# Tuning a nanobody against a Chloroflexota cyclase

The target is a cyclase from a Chloroflexota bacterium, possibly a single domain of it, and the binder is a 113-residue nanobody (VHH).

Target sequence: MVKVIVQHRVIDYDRWLPVFTDHESVRRRHGAIGHSISREIADRNSVVIVNEFATVDGARAFSQDPSLPAAMAAGGVDGVPHVWIADDAETRTY

Starting nanobody: QVQLVESGGGLVQPGRSLRLSCAASGYPIDHIILAWYRQAPGKQRELVASILGDVDTNYADSVKGRFTISRDNGKNTVYLQMNSLKPEDTAVYYCNVGWGKYWGQGTQVTVSS

A model of the two together, with the target as the first chain:
């Protein structure tokens, strides 16, 4: 499995979330199979999104989809997103 | 707060090469998606190439095999090596960070005999 991990701030989480949700079809077209959203405890407008992709090629294609700039602007993304593309090395539940 | 300055544009003959540079200041470019776009007169701005990390690259079909995007994190700079230039590559080239968040001023590339 391949993760696309994104961290950015948003001006308003409640404005951002619907835009992120509405963008799901683009993620799924590139082979996304799920996601999680986490909000920083110390800064509720700093979000970490982990997207799960079936393939590296799909993850790369998503990260460069031409709809992303407009979606980021519509969602009120504040500052520069940080992005990691990584495959799973270990997953454990305690 | 990112400032982007493009350089390296110019007038060249078809078949020649140019290298564009985009120096970023005010923010480290680590883990940021970096891109080159271009806009020809009367056309929409289009993605030319993008890069995340050293090897996660993507290219427009019209430039594959001719253009190479790269980055030097130590110099906080992104590059576009443009080989085998054609008249249809004539455009203003823009450096971009952060999925449209910050743009440079653009540098003109003109390919003409």

All structures and binding effects here are computed, and none has been measured. Numbering runs sequentially along each chain rather than following an antibody scheme. Mutations are always in the nanobody, and target residues are labelled as such.

In the starting design, CDR1 lies along a target loop and strand. Y27 touches target V80 and H82, I32 rests on target V80, and H31 pairs its backbone with that of target V83 while hydrogen bonding to target W84. CDR2 spans the strand and a helix: L52 meets target V83 and I85, D56 forms a salt bridge with target R60, and S50 and N58 reach target Q64.

In CDR3, W99 nestles among target V6, S63, L68, P69, M72, P81 and V83, while K101 and Y102 lie against the target loop. Each trial mutates the current lead, the best design so far, and is compared with it.

## Trial 1: L34M + N58K + K101L

Carrying L34M + N58K + K101L, the nanobody is predicted to bind about as well as the current lead. In CDR3, leucine trades the lysine's contact with target G79 for nonpolar contacts with target V77 and P81. K58 still touches target Q64, and position 34 has no lasting contact either way. S50 slips off target Q64 and W99 off target V6, so gains and losses may cancel. The starting design stays.

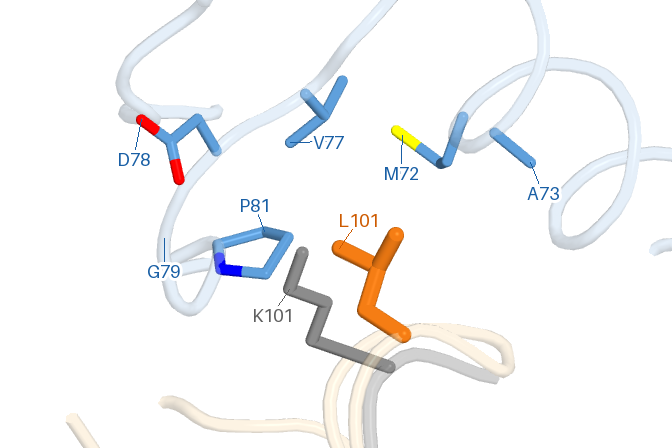
K101L near target V77, G79 and P81, with the old side chain gray, the new one orange and target residues blue. In every panel, a dashed line is a polar contact in that particular model; the text follows the consensus of the predictions, so the two can differ.

## Trial 2: I32D

Applied to the current lead, I32D is predicted to disfavor binding strongly. The CDR1 isoleucine rests on target V80, whereas the aspartate variant cannot be placed on the target with confidence. A charge is probably costly against this hydrophobic surface, and the mutation is dropped.

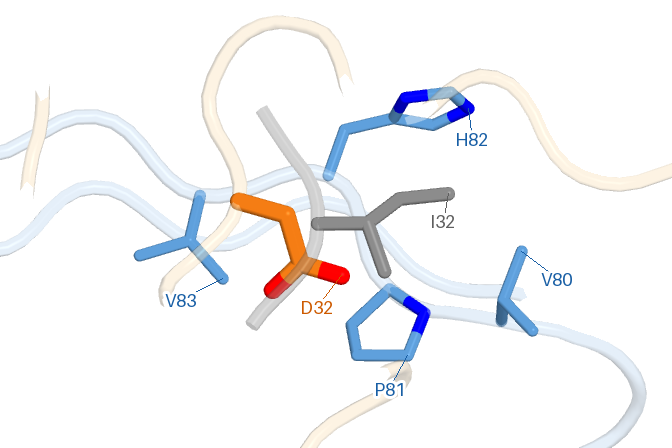
I32D beside target V80, P81, H82 and V83.

## Trial 3: H31F

For modelled binding, H31F is detrimental. Phenylalanine keeps the backbone pairing with target V83 and still lies against target W84, but its ring cannot supply histidine's hydrogen bond to that residue. W99 also loses target P69. The ring's polarity appears to matter, and H31 stays.

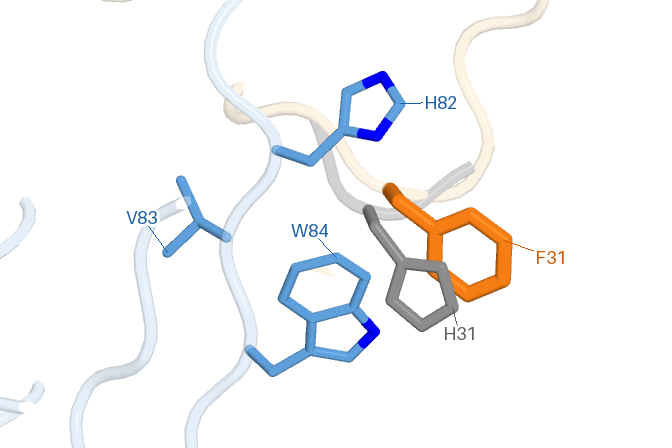
H31F with target H82, V83 and W84.

## Trial 4: I51P + Y102N

With I51P + Y102N, the predicted interaction is weaker than the current lead's. Tyrosine 102 covers target V80, which the smaller, polar asparagine only grazes. Proline ends a marginal contact with target Q64 and may distort CDR2, where L52 loses target V83 and D56 packs less against target R60. Either mutation could be responsible, and neither is kept.

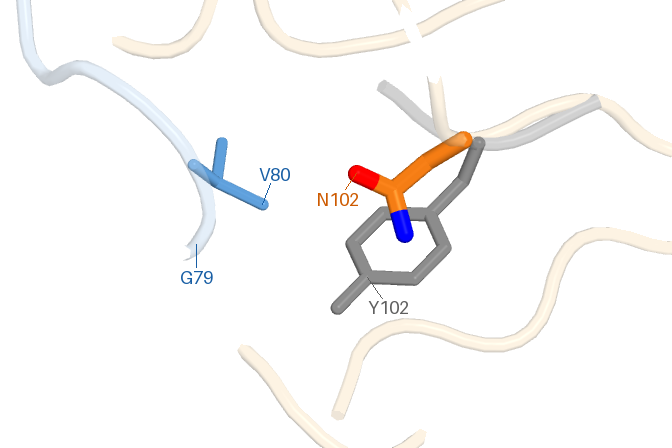
Y102N next to target G79 and V80.

## Trial 5: L52W + T57V

Introducing L52W + T57V is expected to disfavor binding. Tryptophan keeps leucine's contacts with target V83 and I85 and spreads onto target V4, A59, R60 and S63. Meanwhile, position 57 loses its faint contact with target Q64, and S50 stops packing there. Touching more of the target need not mean fitting better, and the pair is discarded.

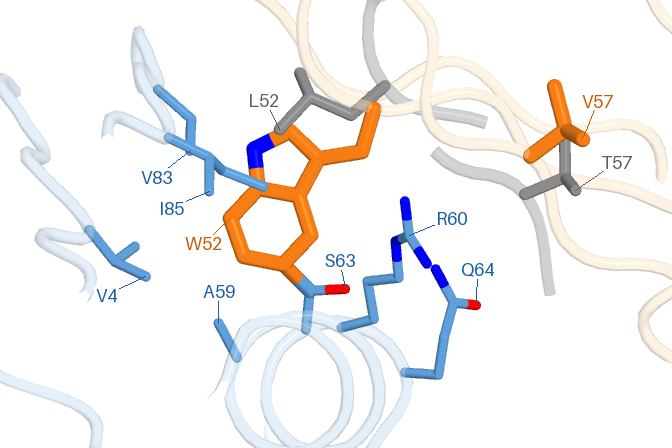
L52W and T57V with target V4, A59, R60, S63, Q64, V83 and I85.

## Trial 6: L52F + G98M + K101D

For predicted binding, L52F + G98M + K101D is roughly neutral. Like leucine, F52 rests on target V83 and I85. M98 loses glycine's light touch on target V80 and P81, and D101 gives up target G79. Nanobody V2 and Y102 pick up contacts with that same loop, perhaps compensating. The current lead is unchanged.

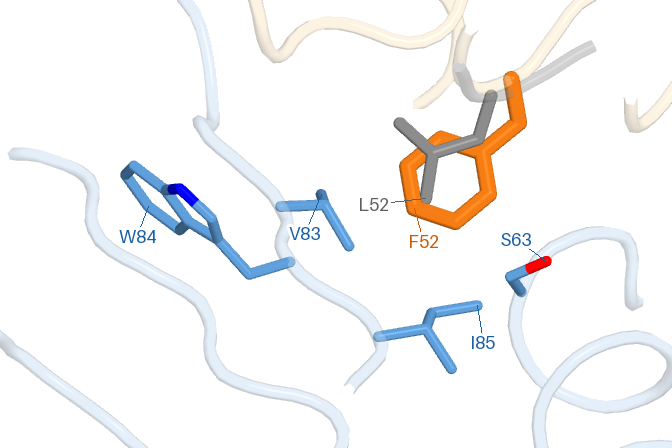
L52F near target S63, V83, W84 and I85.

## Trial 7: S50A + L52M + K101R

Carrying S50A + L52M + K101R, the nanobody is predicted to bind more weakly. Arginine adds a salt bridge to target D78 and a hydrogen bond to the target G79 backbone, and methionine extends to target S63. Alanine, however, lacks serine's hydrogen bond to target Q64, and W99 loses target P69. An exposed salt bridge may be too little compensation, and the set is dropped.

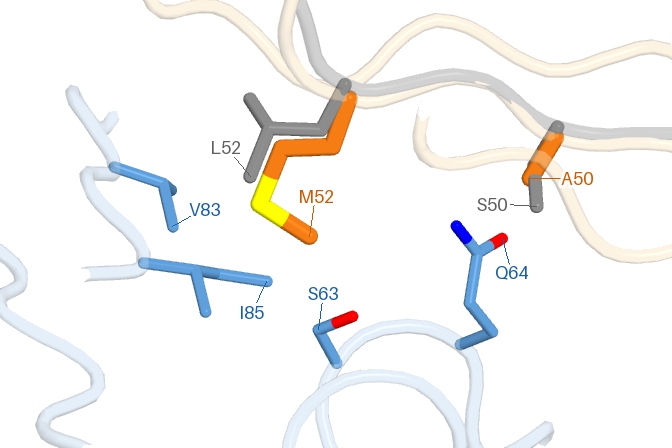
L52M and S50A with target S63, Q64, V83 and I85.

## Trial 8: D56S + K101Q

Applied to the current lead, D56S + K101Q favors predicted binding. In CDR2, serine replaces the salt bridge to target R60 with a hydrogen bond, and its backbone bonds to target Q64. Glutamine adds contact with target V77 and a hydrogen bond to the target G79 backbone. Neutral polar groups may suit these sites, though the two effects cannot be separated. This design becomes the current lead.

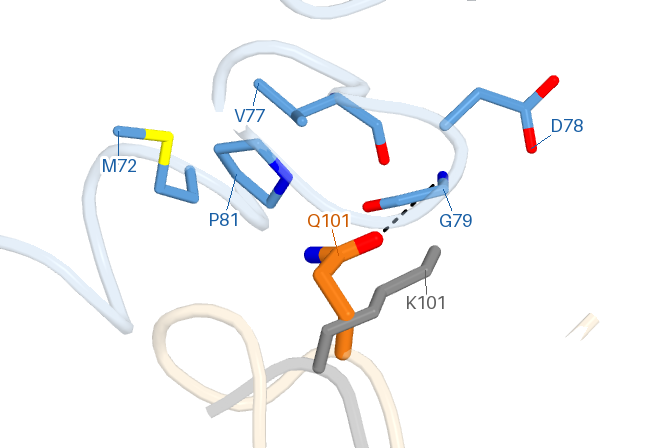
K101Q beside target M72, V77, D78, G79 and P81.

## Trial 9: L52F

On its own, L52F is detrimental to computed binding. The ring keeps target V83 and I85 and adds target W84, but the hydrogen bonds from S56 to target R60 and from Q101 to target G79 disappear. Its bulk may shift the nanobody enough to break bonds that the current lead of trial 6 did not have. Leucine stays.

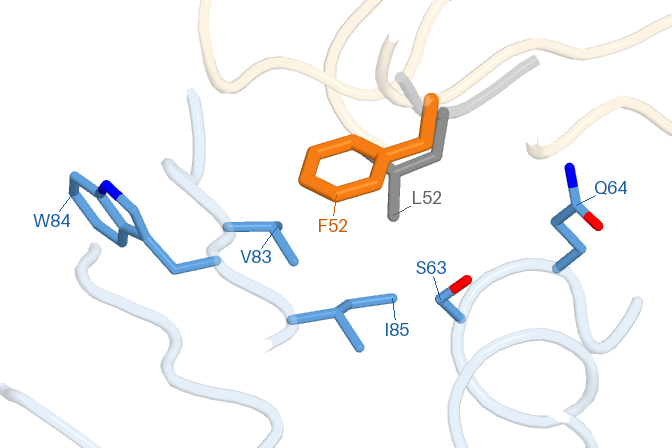
L52F among target S63, Q64, V83, W84 and I85.

## Trial 10: L52F + G100F

With L52F + G100F, the predicted interaction is far weaker than the current lead's. F52 retains target V83 and I85. Glycine 100 only brushes target P69, whereas phenylalanine lies across target V77, D78, G79 and P81. Its neighbors give way, with W99 losing target P69 and Q101 losing target V77. The drop exceeds that of L52F alone, suggesting that F100 crowds CDR3. Neither is kept.

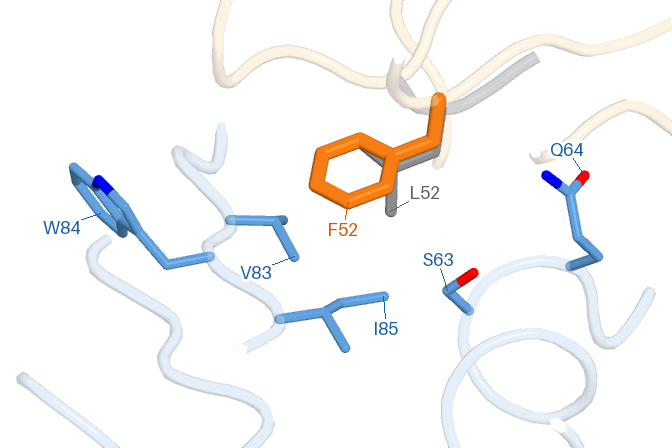
L52F in the double mutant, with target S63, Q64, V83, W84 and I85.

## Trial 11: H31W + I33L

Introducing H31W + I33L is predicted to disfavor binding sharply. Tryptophan preserves the backbone pairing with target V83 but loses both the hydrogen bond and the packing with target W84. Leucine, like isoleucine, only skims target S63 and Q64. As with H31F, losing histidine's hold on target W84 is a plausible cause, though I33L may contribute. Both are discarded.

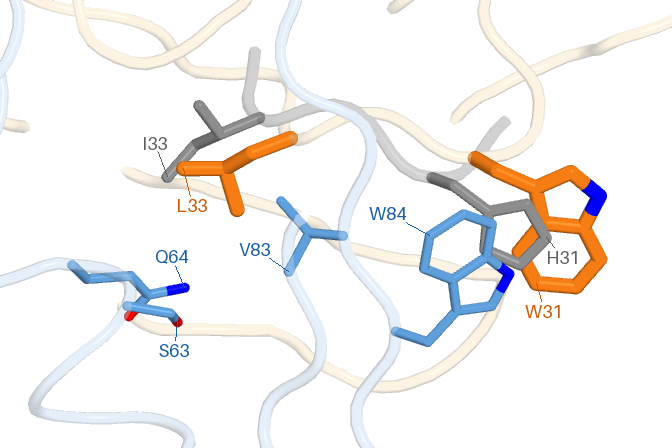
H31W and I33L with target S63, Q64, V83 and W84.

## Trial 12: S56N

For predicted binding, S56N is beneficial. Asparagine gives up serine's hydrogen bond to target R60 but stays against that residue and keeps the backbone bond to target Q64. It also gains hydrogen bonds to target S63 and Q64, while V97 settles onto target V80. An amide can both donate and accept, which probably suits this polar helix face. N56 joins the current lead.

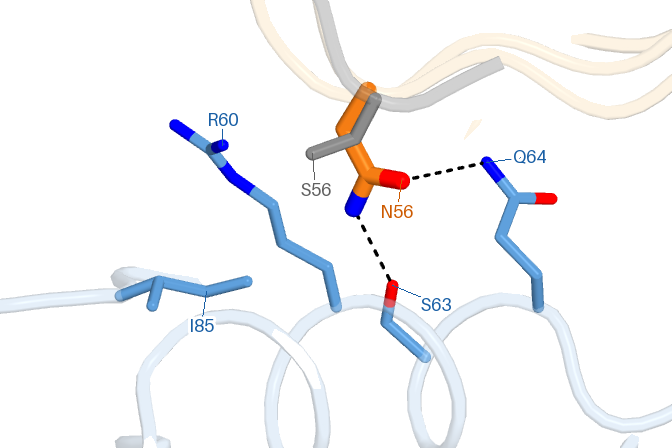
S56N facing target R60, S63, Q64 and I85.

## Trial 13: P28S + N56S

Carrying P28S + N56S, the nanobody is expected to bind less well. Serine 56 regains its hydrogen bond to target R60 but forfeits the amide's bonds to target S63 and Q64, reversing the previous step. Position 28 has no lasting target contact, yet adjacent Y27 lets go of target V80 and H82, perhaps because proline helps shape CDR1. The current lead stands.

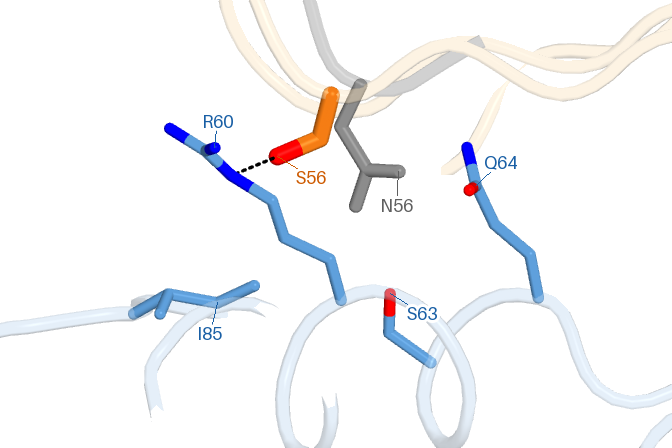
N56S with target R60, S63, Q64 and I85.

## Trial 14: I32Y + L34M + G53V

Applied to the current lead, I32Y + L34M + G53V favors modelled binding. Valine brings previously idle position 53 onto target V83 and I85, a natural hydrophobic match. Tyrosine keeps isoleucine's contacts with target V80 and H82, and M34 stays off the target. H31 and I33 gain contacts along the strand, while Y27 and L52 give some up. Better strand coverage may explain the gain, but no single mutation can be credited. All three are carried forward.

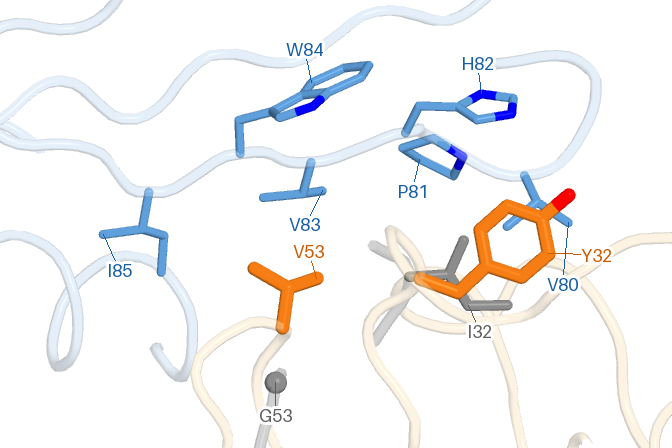
I32Y and G53V along target V80, P81, H82, V83, W84 and I85.

## Trial 15: Y27L + Q101T + Y102L

For computed binding, Y27L + Q101T + Y102L is detrimental. L27 barely reaches target H82, where tyrosine packs. The shorter T101 exchanges target V77 and G79 for target P81, and L102 stays on target V80. N56 also loses its backbone bond to target Q64. Smaller side chains may leave the rim less well covered, and the set is dropped.

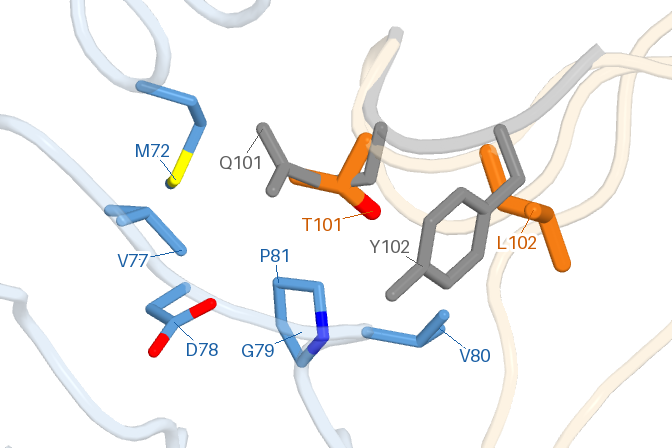
Q101T and Y102L near target M72 and the loop from V77 to P81.

## Trial 16: G98A

With G98A, the predicted interaction is far weaker than the current lead's. Glycine grazes target V80 and P81, and alanine only the latter. Farther off, L52 loses target I85, N56 its backbone bond to target Q64, and Q101 target V77. The local contacts do not explain so large a loss, and methionine was tolerated here in trial 6, among different mutations. G98 stays.

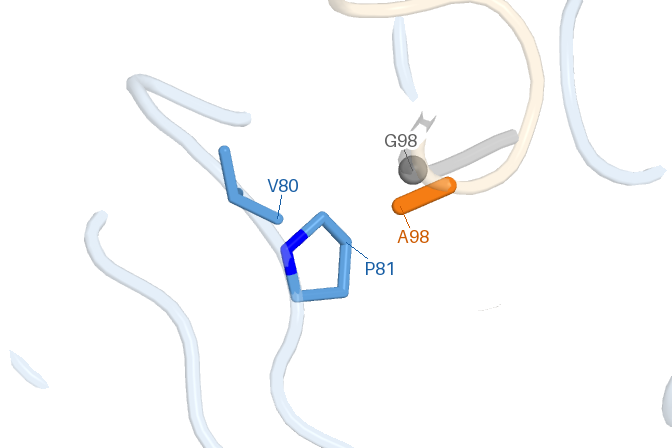
G98A beside target V80 and P81.

## Trial 17: T57K + V97S

Introducing T57K + V97S is expected to disfavor binding strongly. Serine loses valine's hydrophobic contact with target V80, and nearby W99 stops packing against target S63 and P69. Lysine, like threonine, hardly reaches target Q64, but N56 loses its backbone bond there. V97 may help seat CDR3, although the mutations are not tested apart. Neither is kept.

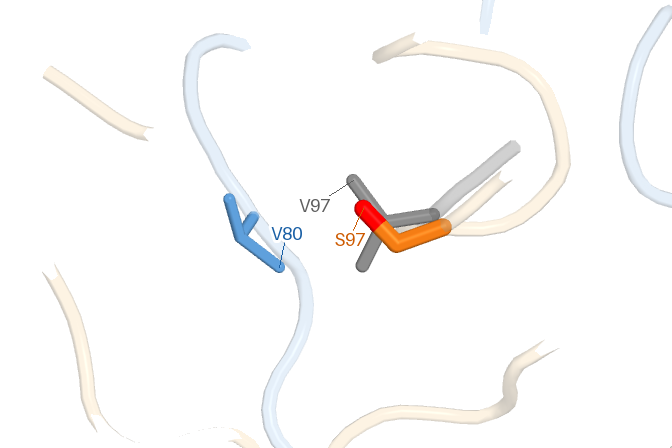
V97S next to target V80.

## Trial 18: S50Y + L52Y

For predicted binding, S50Y + L52Y is highly detrimental. In the current lead, S50 sits at the edge of target Q64, and L52 fits against target R60, S63, Q64 and I85. With both tyrosines, no reliable binding arrangement emerges. The rings may overfill the space beside the helix, and the pair is discarded.

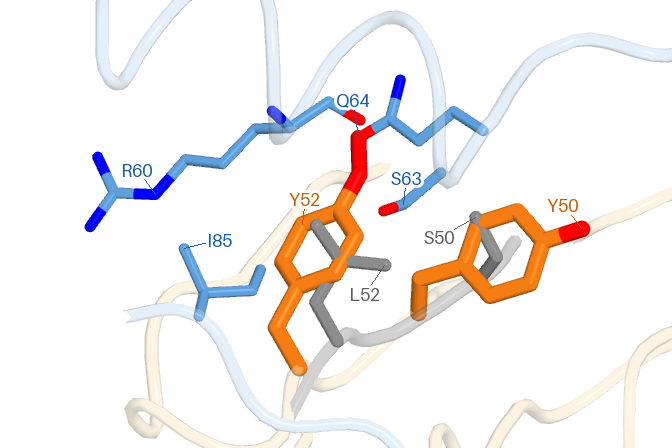
L52Y and S50Y with target R60, S63, Q64 and I85.

## Trial 19: V53L + N56S

Carrying V53L + N56S, the nanobody is predicted to bind far more weakly. Leucine still touches target V83 and I85, but L52 loses target I85, possibly displaced by its longer neighbor. S56 stays against target R60 without the backbone bond to target Q64, and N58 loses that residue too. Serine already trailed asparagine, so leucine's share is uncertain. The current lead is retained.

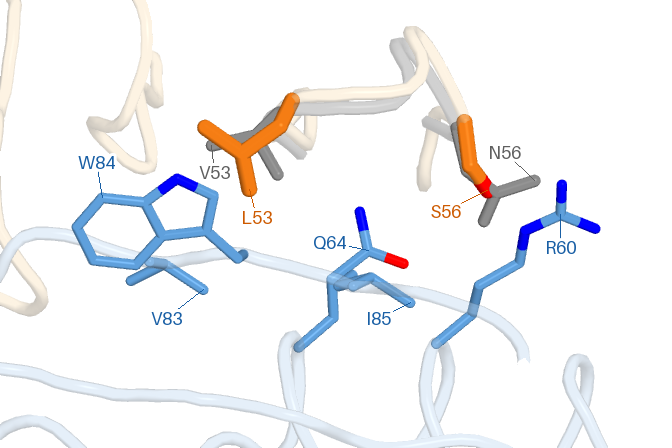
V53L and N56S with target R60, Q64, V83, W84 and I85.

## The final design

The best design is that of trial 14, carrying I32Y + L34M + G53V + D56N + K101Q relative to the start. It is predicted to bind far better than the starting nanobody, with a confidently modelled interface.

Final nanobody: QVQLVESGGGLVQPGRSLRLSCAASGYPIDHYIMAWYRQAPGKQRELVASILVDVNTNYADSVKGRFTISRDNGKNTVYLQMNSLKPEDTAVYYCNVGWGQYWGQGTQVTVSS

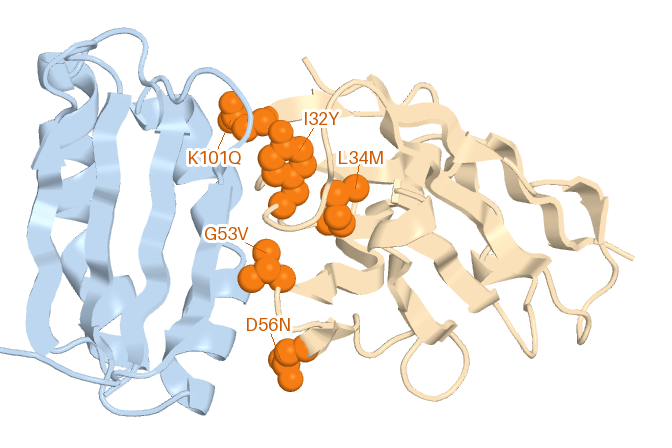
The final complex, with the target pale blue, the nanobody pale orange and side chains that differ from the start as orange spheres.

## What this target wants

Along the target strand, the predictions favor histidine at 31, which pairs with target V83 and hydrogen bonds to target W84. They also favor hydrophobic or aromatic cover for target V80 and H82, supplied by Y27, Y32, V97 and Y102, and modest aliphatic side chains at 52 and 53 near target I85.

On the helix, they favor asparagine at 56 against target R60 and Q64, while D54 provides a salt bridge to target R60. In CDR3, W99 makes the broadest contact, though it is never varied. The best design flanks it with glycines and places a neutral glutamine at 101 against the target loop.

The predictions argue against a negative charge at 32, other aromatic rings at 31, bulky rings at 52 or 100, and alanine at 98. They favor mutations that preserve the surrounding fit, since added contacts often come with losses elsewhere.